Designing an antibody Fv against ribonuclease P protein component

The target is the ribonuclease P protein component from Planctomycetota: MDTIRYTFTKAERLLRKKEFDKVFDEGTVFKNKFLVLYVAPGAQKCSRMGLVVSKKIGNAVRRNRVKRLLREVFRLNKNRLTVPVDIVIIPRNTFTSSLKLFDISAGFQQAIHQINKNFANEIHHN

The starting Fv, numbered sequentially along each chain: VH: QVQLQQSGPRLVRPSQTLSLTCAISGDTDSALAGGGSWIRQSPSRGLEWLGRTPFLLPGSNEYAVSVKSRITVNPDTSRNQFTLQLNSVTPEDTALYYCARKGDGRGQDGFAYWGQGTLVTVSS VL: QSALTQPASVSGSPGQSITISCTGTSSDVGNLKYLTWYQQHPDKAPKVLLYYVSKRPSGVSSRFSGSKSGNTASLTISGLQAEDQADYHCSSKVSIGVYVFGGGTKLTVL

Computed backbone of the complex, before any changes:
Amino acid sequence: MDTIRYTFTKAERLLRKKEFDKVFDEGTVFKNKFLVLYVAPGAQKCSRMGLVVSKKIGNAVRRNRVKRLLREVFRLNKNRLTVPVDIVIIPRNTFTSSLKLFDISAGFQQAIHQINKNFANEIHHN
Amino acid sequence: QVQLQQSGPRLVRPSQTLSLTCAISGDTDSALAGGGSWIRQSPSRGLEWLGRTPFLLPGSNEYAVSVKSRITVNPDTSRNQFTLQLNSVTPEDTALYYCARKGDGRGQDGFAYWGQGTLVTVSS
Amino acid sequence: QSALTQPASVSGSPGQSITISCTGTSSDVGNLKYLTWYQQHPDKAPKVLLYYVSKRPSGVSSRFSGSKSGNTASLTISGLQAEDQADYHCSSKVSIGVYVFGGGTKLTVL
């Protein structure tokens, strides 16, 4: 019996400024009501995510809550990605303090669908 | 649509600092993440890329070697703007200055969005 | 001198095809993988014609095509028209977020 893994490991995180800069410089933009996603071909075998949460979102407590929520959305949905990608997620001004997991999950899943279509025939040489 | 609007003085004296501002409007969530660049144009040197700042990555600025010792490009995300400061100018810095931003497409490294341009003259 | 070299001028008659070259003169521009072409009319900002050597943005005529061989990229304009009279610039990414431009080529339509 294969066990689907919903963990979010250190290897699945974009941490270095150069990694973020590469995704911003080379990535494709996908948007929905609450999120802007910059998506580039994956540099590693697994998909990775990074977060940029503006001070406009709120104080440090608020921003940390938003970060935790977005990590959870990625953790639960990363298995829907059909090719390895590097994703930087940016909450938009419409991202309010009242949003919960179910409010953003459908939009994130639709974004994954568009990412999979966009990258379906690509090899990440670029 | 993303739009870039420039402002700043058109005449600067030698040895002073040239300062220009680029204001970004339209789809600002996307534009803020992408950052911005400054490019100048003169008859003798053509187009010259000068430097850039990624808005959401402080400390990741890049500058052209020819101006690296004199240039600063700063984001102001609270105002959706970024600035150019070029210190110790000479008449050779006389040029048409543009701010510019890359397109949002995959693999597109071209500058798709340009300001209107500011002709800056450095003269006594 | 720029890391990218272009002829100063080229000319052609309406209906002809012309080619503008852009040659990399240093290893910093690599094999021109990130080569971009711009068109610039008088008193206007440059406009992207081609990126990634040969890809056209939406709205750019198929009369504009690009290729490369070795360290030289080429912009070809087929069926030359009067409105093609402009300056043409090439540029290349040197590293993430760092760019260089060629010297530019003035195209005259006779």
């Amino acid at each position: 019996m294969d066990t689907i893994r919903y963990t979010f490991t250190k290897a699945e995180r974009l941490l270095r400024k150069k990694e973020f800069d590469k995704v911003f410089d080379e990535g494709t933009v996908f948007k929905n009501k609450f999120l802007v996603l910059y998506v580039a071909p994956g540099a590693q075998k697994c998909s990775r995510m990074g977060l940029v949460v503006s001070k406009k979102i709120g104080n440090a407590v608020r921003r940390n809550r938003v970060k935790r929520l977005l990590r959870e959305v990625f953790r639960l949905n990363k298995n829907r990605l059909t090719v390895p990608v590097d994703i930087v997620i940016i909450p938009r001004n419409t991202f309010t303090s009242s949003l919960k997991l179910f409010d953003i999950s459908a939009g994130f899943q639709q974004a994954i669908h568009q990412i999979n279509k966009n990258f379906a025939n690509e090899i990440h040489h670029n | 649509q993303v739009q870039l609007q420039q402002s700043g003085p058109r005449l600067v004296r030698p040895s002073q600092t040239l300062s220009l501002t680029c204001a970004i409007s339209g789809d600002t969530d996307s534009a803020l993440a992408g950052g911005g660049s400054w490019i100048r144009q003169s008859p003798s040197r053509g187009l010259e890329w000068l430097g850039r700042t990624p808005f959401l990555l402080p400390g990741s600025n890049e500058y052209a070697v020819s101006v690296k010792s004199r240039i600063t490009v700063n984001p102001d995300t609270s105002r959706n703007q970024f600035t150019l400061q070029l210190n110790s100018v000479t008449p050779e810095d006389t040029a048409l200055y543009y701010c510019a931003r890359k397109g949002d497409g995959r693999g597109q490294d071209g500058f798709a969005y340009w300001g209107q341009g500011t002709l800056v003259t450095v003269s006594s | 001198q720029s890391a990218l070299t272009q002829p100063a001028s080229v000319s052609g008659s309406p209906g002809q095809s012309i080619t503008i070259s852009c040659t990399g003169t240093s290893s910093d521009v690599g094999n021109l993988k990130y080569l971009t072409w711009y068109q610039q009319h008088p008193d206007k900002a440059p406009k992207v014609l081609l990126y990634y050597v040969s890809k056209r943005p939406s709205g750019v005529s198929s009369r504009f095509s690009g290729s490369k061989s070795g360290n030289t990229a080429s912009l070809t304009i087929s069926g030359l028209q009067a409105e093609d009279q402009a300056d043409y610039h090439c540029s290349s990414k040197v590293s993430i977020g760092v760019y260089v431009f060629g010297g530019g080529t003035k195209l005259t339509v006779l």

All structures and outcomes here are computed predictions rather than measurements, and real binding may differ.

Trial 1. What is the expected binding outcome of heavy D29S/R52Q, with the starting Fv as the baseline? Result: Probably greatly diminished binding. In the baseline, heavy Asp29 in CDR-H1 forms a salt bridge with target Arg92, and heavy Arg52 in CDR-H2 forms another with target Asp21. Both mutations remove a charge, and the variant cannot be placed reliably on the target. At least one charge pair likely matters, and the baseline stays.

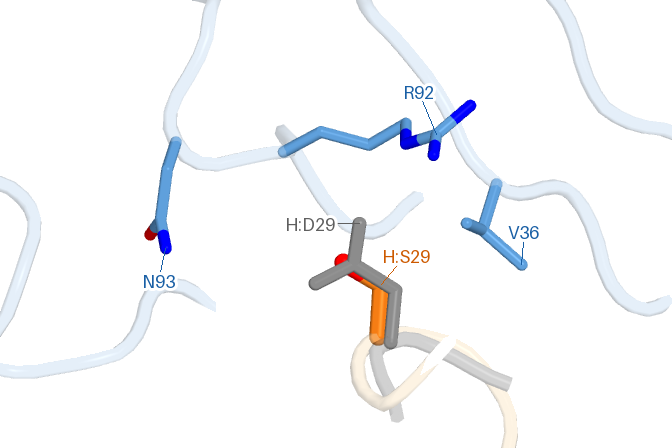
Heavy D29S beside target Val36, Arg92 and Asn93, with the old side chain gray, the new one orange and target residues blue. Throughout, dashed lines are the polar contacts of just the one model drawn; the text goes by what most predictions agree on, which may be fewer bonds.

Trial 2. Is heavy L56V/light I96R predicted to improve binding to the target? Result: No, it makes predicted binding worse. Heavy Val56 in CDR-H2 keeps the leucine's contact with target Val52 and adds target Phe24. Light Ile96 in CDR-L3 lies against target Asp21, Lys22 and Asp25, whereas arginine loses Asp21. That loss, or a positive charge beside target Lys22, may be the cost, though neither mutation is tested alone. Both are dropped.

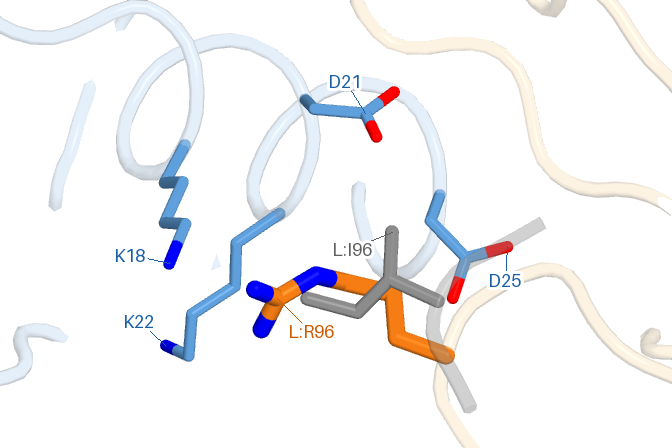
Light I96R with target Lys18, Asp21, Lys22 and Asp25.

Trial 3. Does heavy P58E/R106E strengthen the binder's modelled hold on the target? Result: No, predicted binding stays roughly where it was, and the baseline stands. Heavy Glu58 in CDR-H2 preserves proline's hydrogen bond to target Lys17, which needs only the backbone. Heavy Glu106 in CDR-H3 gives up arginine's contacts with target Thr28 and Phe119 and its salt bridge to target Glu122. These may be dispensable, or offset by a new backbone hydrogen bond from light Gly97 to target Asp25.

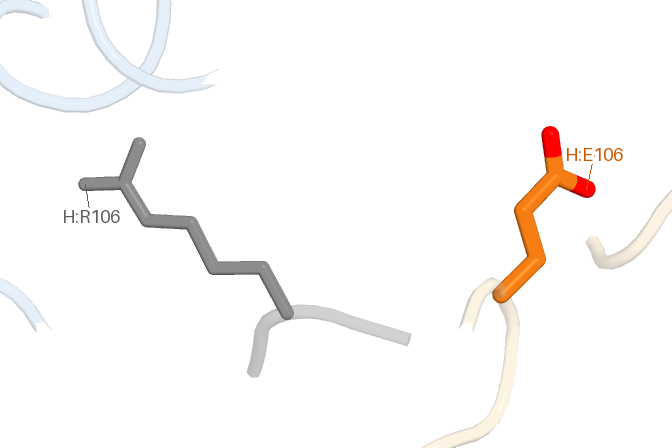
Heavy R106E, with the old binder laid onto the new pose and no target residue near enough to draw.

Trial 4. What is the expected binding outcome of heavy R52N/R106S? Result: Probably much weaker binding, so neither mutation is kept. The arginines that pair with target Asp21 and Glu122 are both removed, and no dependable pose emerges. Heavy Arg106 is replaced without evident cost in trial 3, while heavy Arg52 is also missing in trial 1. This points to Arg52 as the more important residue.

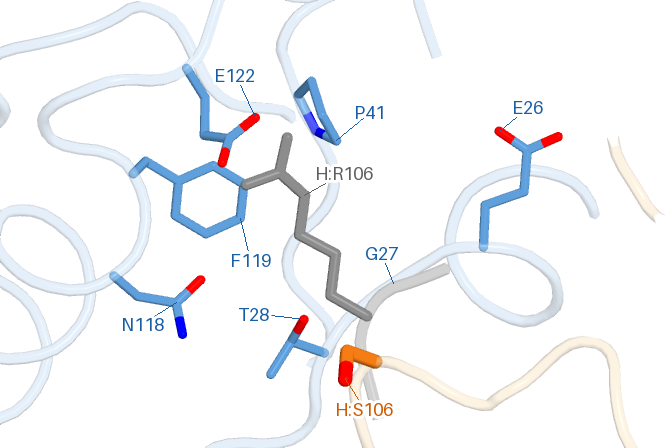
Heavy R106S, laid onto the earlier design's pose, near target Thr28, Asn118, Phe119 and Glu122.

Trial 5. Does heavy L32Q/light Y99F improve predicted binding? Result: No, it is roughly neutral, and the baseline is unchanged. Heavy position 32 in CDR-H1 has no lasting contact with either side chain. In CDR-L3, light Phe99 lacks the hydroxyl through which tyrosine bonds to target Asp25. Elsewhere, heavy Leu56 gains contact with target Phe24, and heavy Thr77 loses its backbone bond to target Lys56. The tyrosine's hydrogen bond appears expendable here.

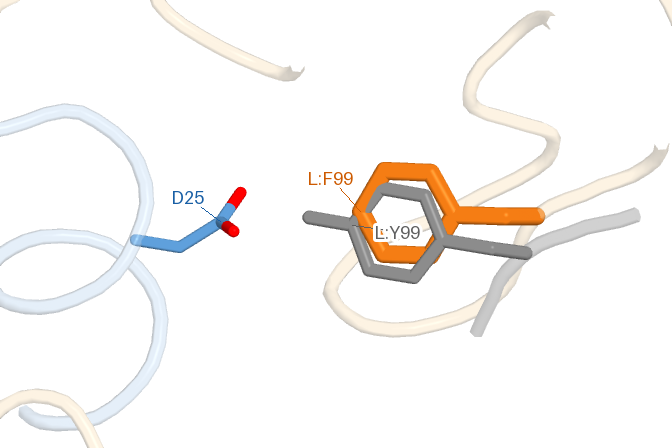
Light Y99F beside target Asp25.

Trial 6. Is heavy D104M/light Y52Q expected to strengthen the hold on the target? Result: No, computed binding stays about level, and neither mutation is adopted. Heavy Asp104 in CDR-H3 rests against target Val29, and their backbones share a hydrogen bond. Methionine only grazes target Gly27, Val29 and Tyr38, so the backbone pairing seems not to be essential. Light position 52 in CDR-L2 makes no stable contact before or after.

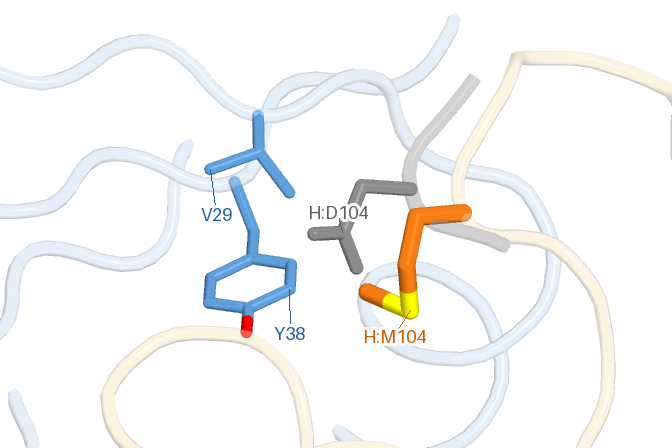
Heavy D104M with target Val29 and Tyr38.

Trial 7. What is the expected binding outcome of heavy G34M/L57V? Result: Probably diminished binding, so the baseline remains. Heavy Met34 in CDR-H1 settles against target Tyr38, which glycine only brushes. Heavy Leu57 in CDR-H2 covers target Phe20, Asp21 and Phe24 along a helix, but the shorter valine reaches only the two rings. Heavy Ser60 gains a hydrogen bond to target Asp21. Either leucine's reach or glycine's small size and flexibility could be what is missed.

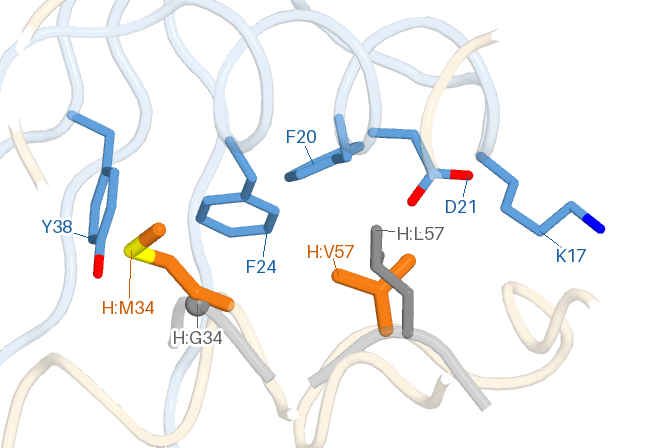
Heavy G34M/L57V with target Lys17, Phe20, Asp21, Phe24 and Tyr38.

Trial 8. Is heavy S30A/P54I predicted to improve binding to the target? Result: Yes, and this variant becomes the baseline. Heavy Ala30 in CDR-H1 trades serine's backbone bond to target Tyr38 for glancing contact with target Lys31 and Val36. In CDR-H2, heavy Pro54 only skims target Asp21, whereas isoleucine presses against target Phe24. Heavy Leu57 also gains target Lys17, and heavy Arg106 gains target Asn118. Burying the aromatic ring under a larger nonpolar side chain is a plausible benefit, but the two mutations' effects cannot be separated.

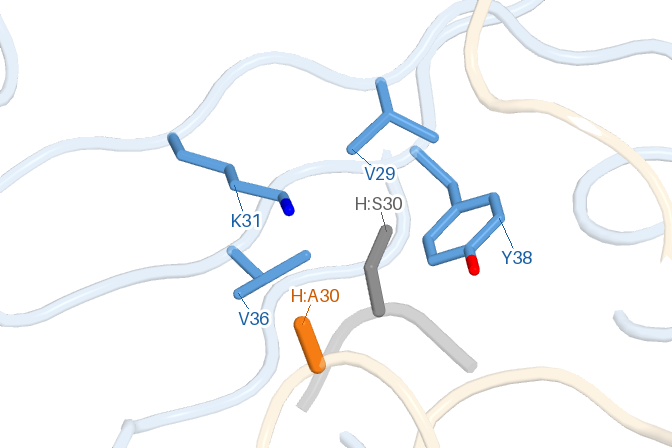
Heavy S30A with target Val29, Lys31, Val36 and Tyr38.

Trial 9. Does heavy K102H/light I96N strengthen the modelled hold on the target? Result: No, predicted binding gets far weaker, and the pair is discarded. Heavy Lys102 in CDR-H3 forms a salt bridge with target Asp25 and a hydrogen bond to its backbone. Histidine, shorter and mostly uncharged, makes neither. Light Asn96 loses all of isoleucine's contacts with target Asp21, Lys22 and Asp25, and the bridge from heavy Asp27 to target Lys31 also disappears. Releasing the same helix from two loops at once may explain the size of the drop.

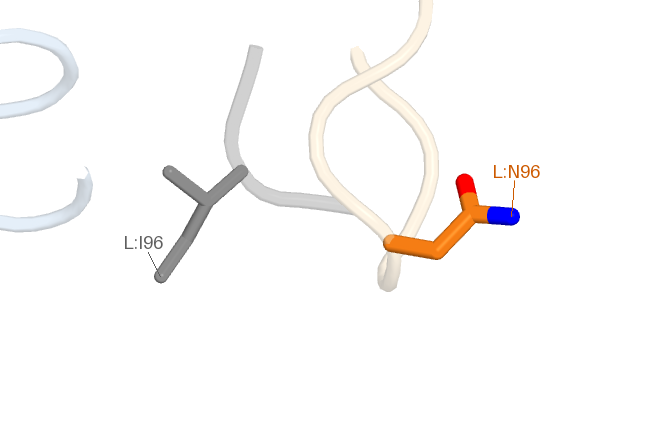
Light I96N, with the old binder laid onto the new pose and no target residue near enough to draw.

Trial 10. What is the expected binding outcome of heavy K102L/light Y99K? Result: Probably diminished binding, leaving the baseline as it is. Both original residues bond to target Asp25, and neither replacement holds a contact. Heavy Asp104 also loses its backbone bond to target Val29. Since trial 5 tolerates removing the tyrosine's bond, losing heavy Lys102 is the likelier cause. A lysine at light position 99 apparently cannot stand in for it.

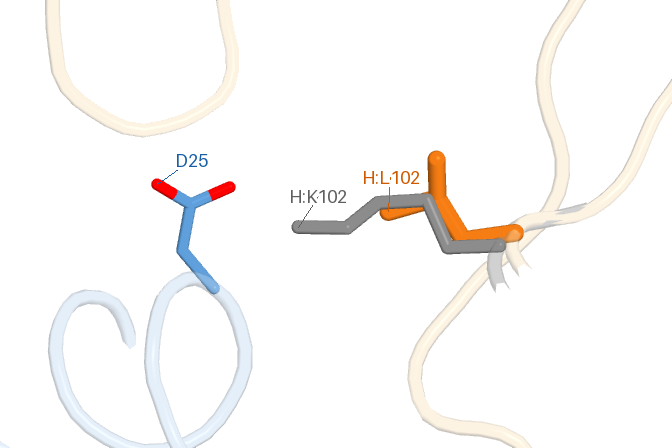
Heavy K102L beside target Asp25.

Trial 11. Does heavy G35P/G107R improve predicted binding? Result: Yes, and both mutations join the baseline. Heavy Gly35 in CDR-H1 has no persistent contact, while proline lightly touches target Phe24 and Tyr38. In CDR-H3, heavy Arg107 exchanges glycine's backbone bond to target Thr28 for a salt bridge with target Glu122, which heavy Arg106 also engages. The added charge pair may help, as may stiffer loops after replacing two glycines. Neither mutation can be credited alone.

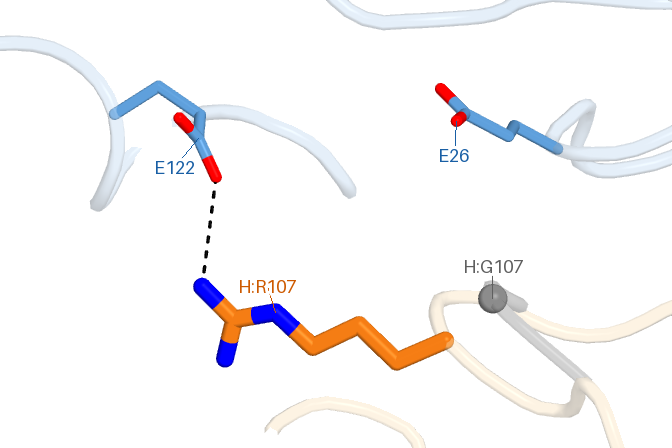
Heavy G107R with target Glu26 and Glu122.

Trial 12. Is heavy R106F/light K93H expected to strengthen the hold on the target? Result: No, computed binding gets weaker, and the baseline stays. Heavy Phe106 lies against target Thr28, Asn118 and Phe119 but cannot keep arginine's bridge to target Glu122. In CDR-L3, light His93 loses lysine's bridges to target Asp25 and Glu26. Other contacts shift, with heavy Leu57 leaving target Asp21 and heavy Arg52 gaining target Asp25. Given the tolerance at heavy position 106 in trial 3, the lost lysine is the stronger suspect.

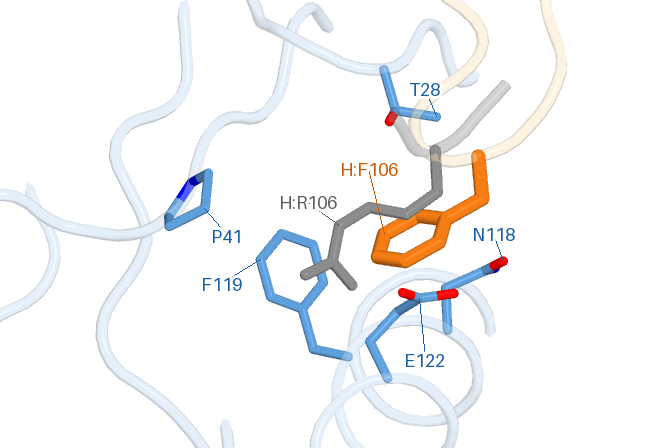
Heavy R106F with target Thr28, Pro41, Asn118, Phe119 and Glu122.

Trial 13. What is the expected binding outcome of heavy P35R/R101F? Result: Probably diminished binding, so neither mutation is carried forward. Where proline makes only faint contact, heavy Arg35 bonds to the backbones of target Phe24, Asp25 and Gly27 and leans on target Tyr38. Heavy Phe101 in CDR-H3 loses arginine's slight touch on that tyrosine. Heavy Gly34 also loses its backbone bond to it, and heavy Arg106 leaves target Phe119. With both gains and losses, the contacts do not clearly explain the decline.

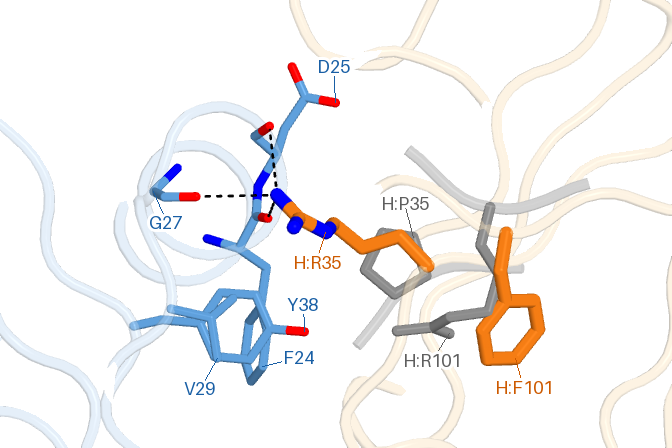
Heavy P35R/R101F with target Phe24, Asp25, Gly27, Val29 and Tyr38.

Trial 14. Is heavy P58Q/S60W predicted to improve binding to the target? Result: No, it makes predicted binding worse and is set aside. In CDR-H2, heavy Gln58 loses proline's faint contact with target Lys17, while heavy Trp60 rests against that lysine, which serine only grazes. Nearby, heavy Gly59 loses its backbone bond to target Lys17, and heavy Leu57 loses target Asp21. Because heavy position 58 accepts glutamate in trial 3, the bulky tryptophan may be what unsettles the loop.

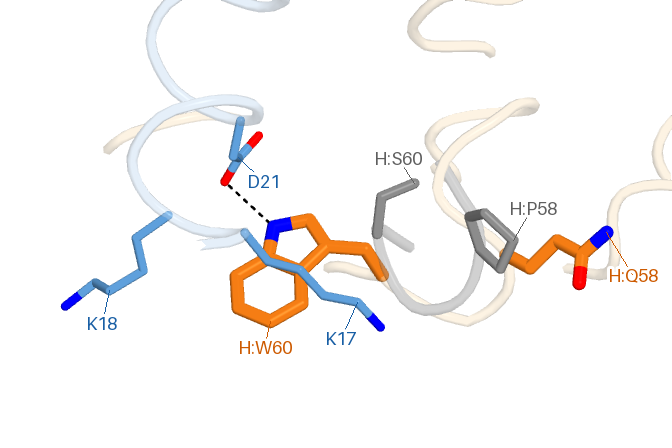
Heavy P58Q/S60W with target Lys17, Lys18 and Asp21.

Trial 15. Does heavy F55L/light I96T strengthen the modelled hold on the target? Result: No, predicted binding stays roughly where it was, and the baseline is retained. Heavy position 55 in CDR-H2 has no stable contact either way. Light Thr96, branched like isoleucine, keeps target Asp21 and Asp25 while losing target Lys22. Arginine and asparagine here both lose target Asp21 in poorer variants, suggesting that this contact matters more.

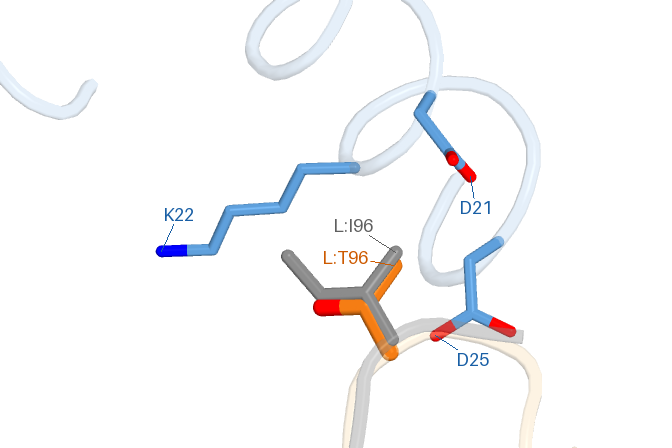
Light I96T with target Asp21, Lys22 and Asp25.

The best design comes from trial 11, carries heavy S30A/G35P/P54I/G107R, and is predicted to bind far better than the starting Fv, with a confidently modelled interface: VH: QVQLQQSGPRLVRPSQTLSLTCAISGDTDAALAGPGSWIRQSPSRGLEWLGRTIFLLPGSNEYAVSVKSRITVNPDTSRNQFTLQLNSVTPEDTALYYCARKGDGRRQDGFAYWGQGTLVTVSS VL: QSALTQPASVSGSPGQSITISCTGTSSDVGNLKYLTWYQQHPDKAPKVLLYYVSKRPSGVSSRFSGSKSGNTASLTISGLQAEDQADYHCSSKVSIGVYVFGGGTKLTVL

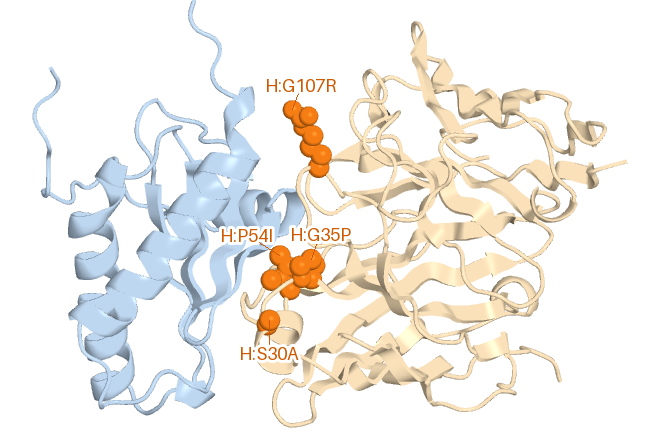
The whole final complex, with the target pale blue, the binder pale orange and side chains that differ from the start as orange spheres.

The predictions favor a binder that meets the target's helix from Lys17 to Glu26 with both positive charge and nonpolar surface, although paired mutations make each assignment an inference. Heavy Arg52, heavy Lys102 and light Lys93 supply long, basic side chains for target Asp21, Asp25 and Glu26, though Arg52's starting bridge is not among the final contacts. Heavy Ile54 and Leu57 supply aliphatic cover for target Phe24, and light position 96 suits isoleucine or threonine. Around this core, the favored design has compact heavy Ala30, Gly34 and Pro35, acidic heavy Asp27 and Asp29 facing target Lys31 and Arg92, and heavy Arg107 facing target Glu122.

The predictions disfavor variants that neutralize the basic residues at that helix, shorten heavy Leu57, or put large side chains at heavy positions 34, 35 or 60, even when those side chains add contacts of their own.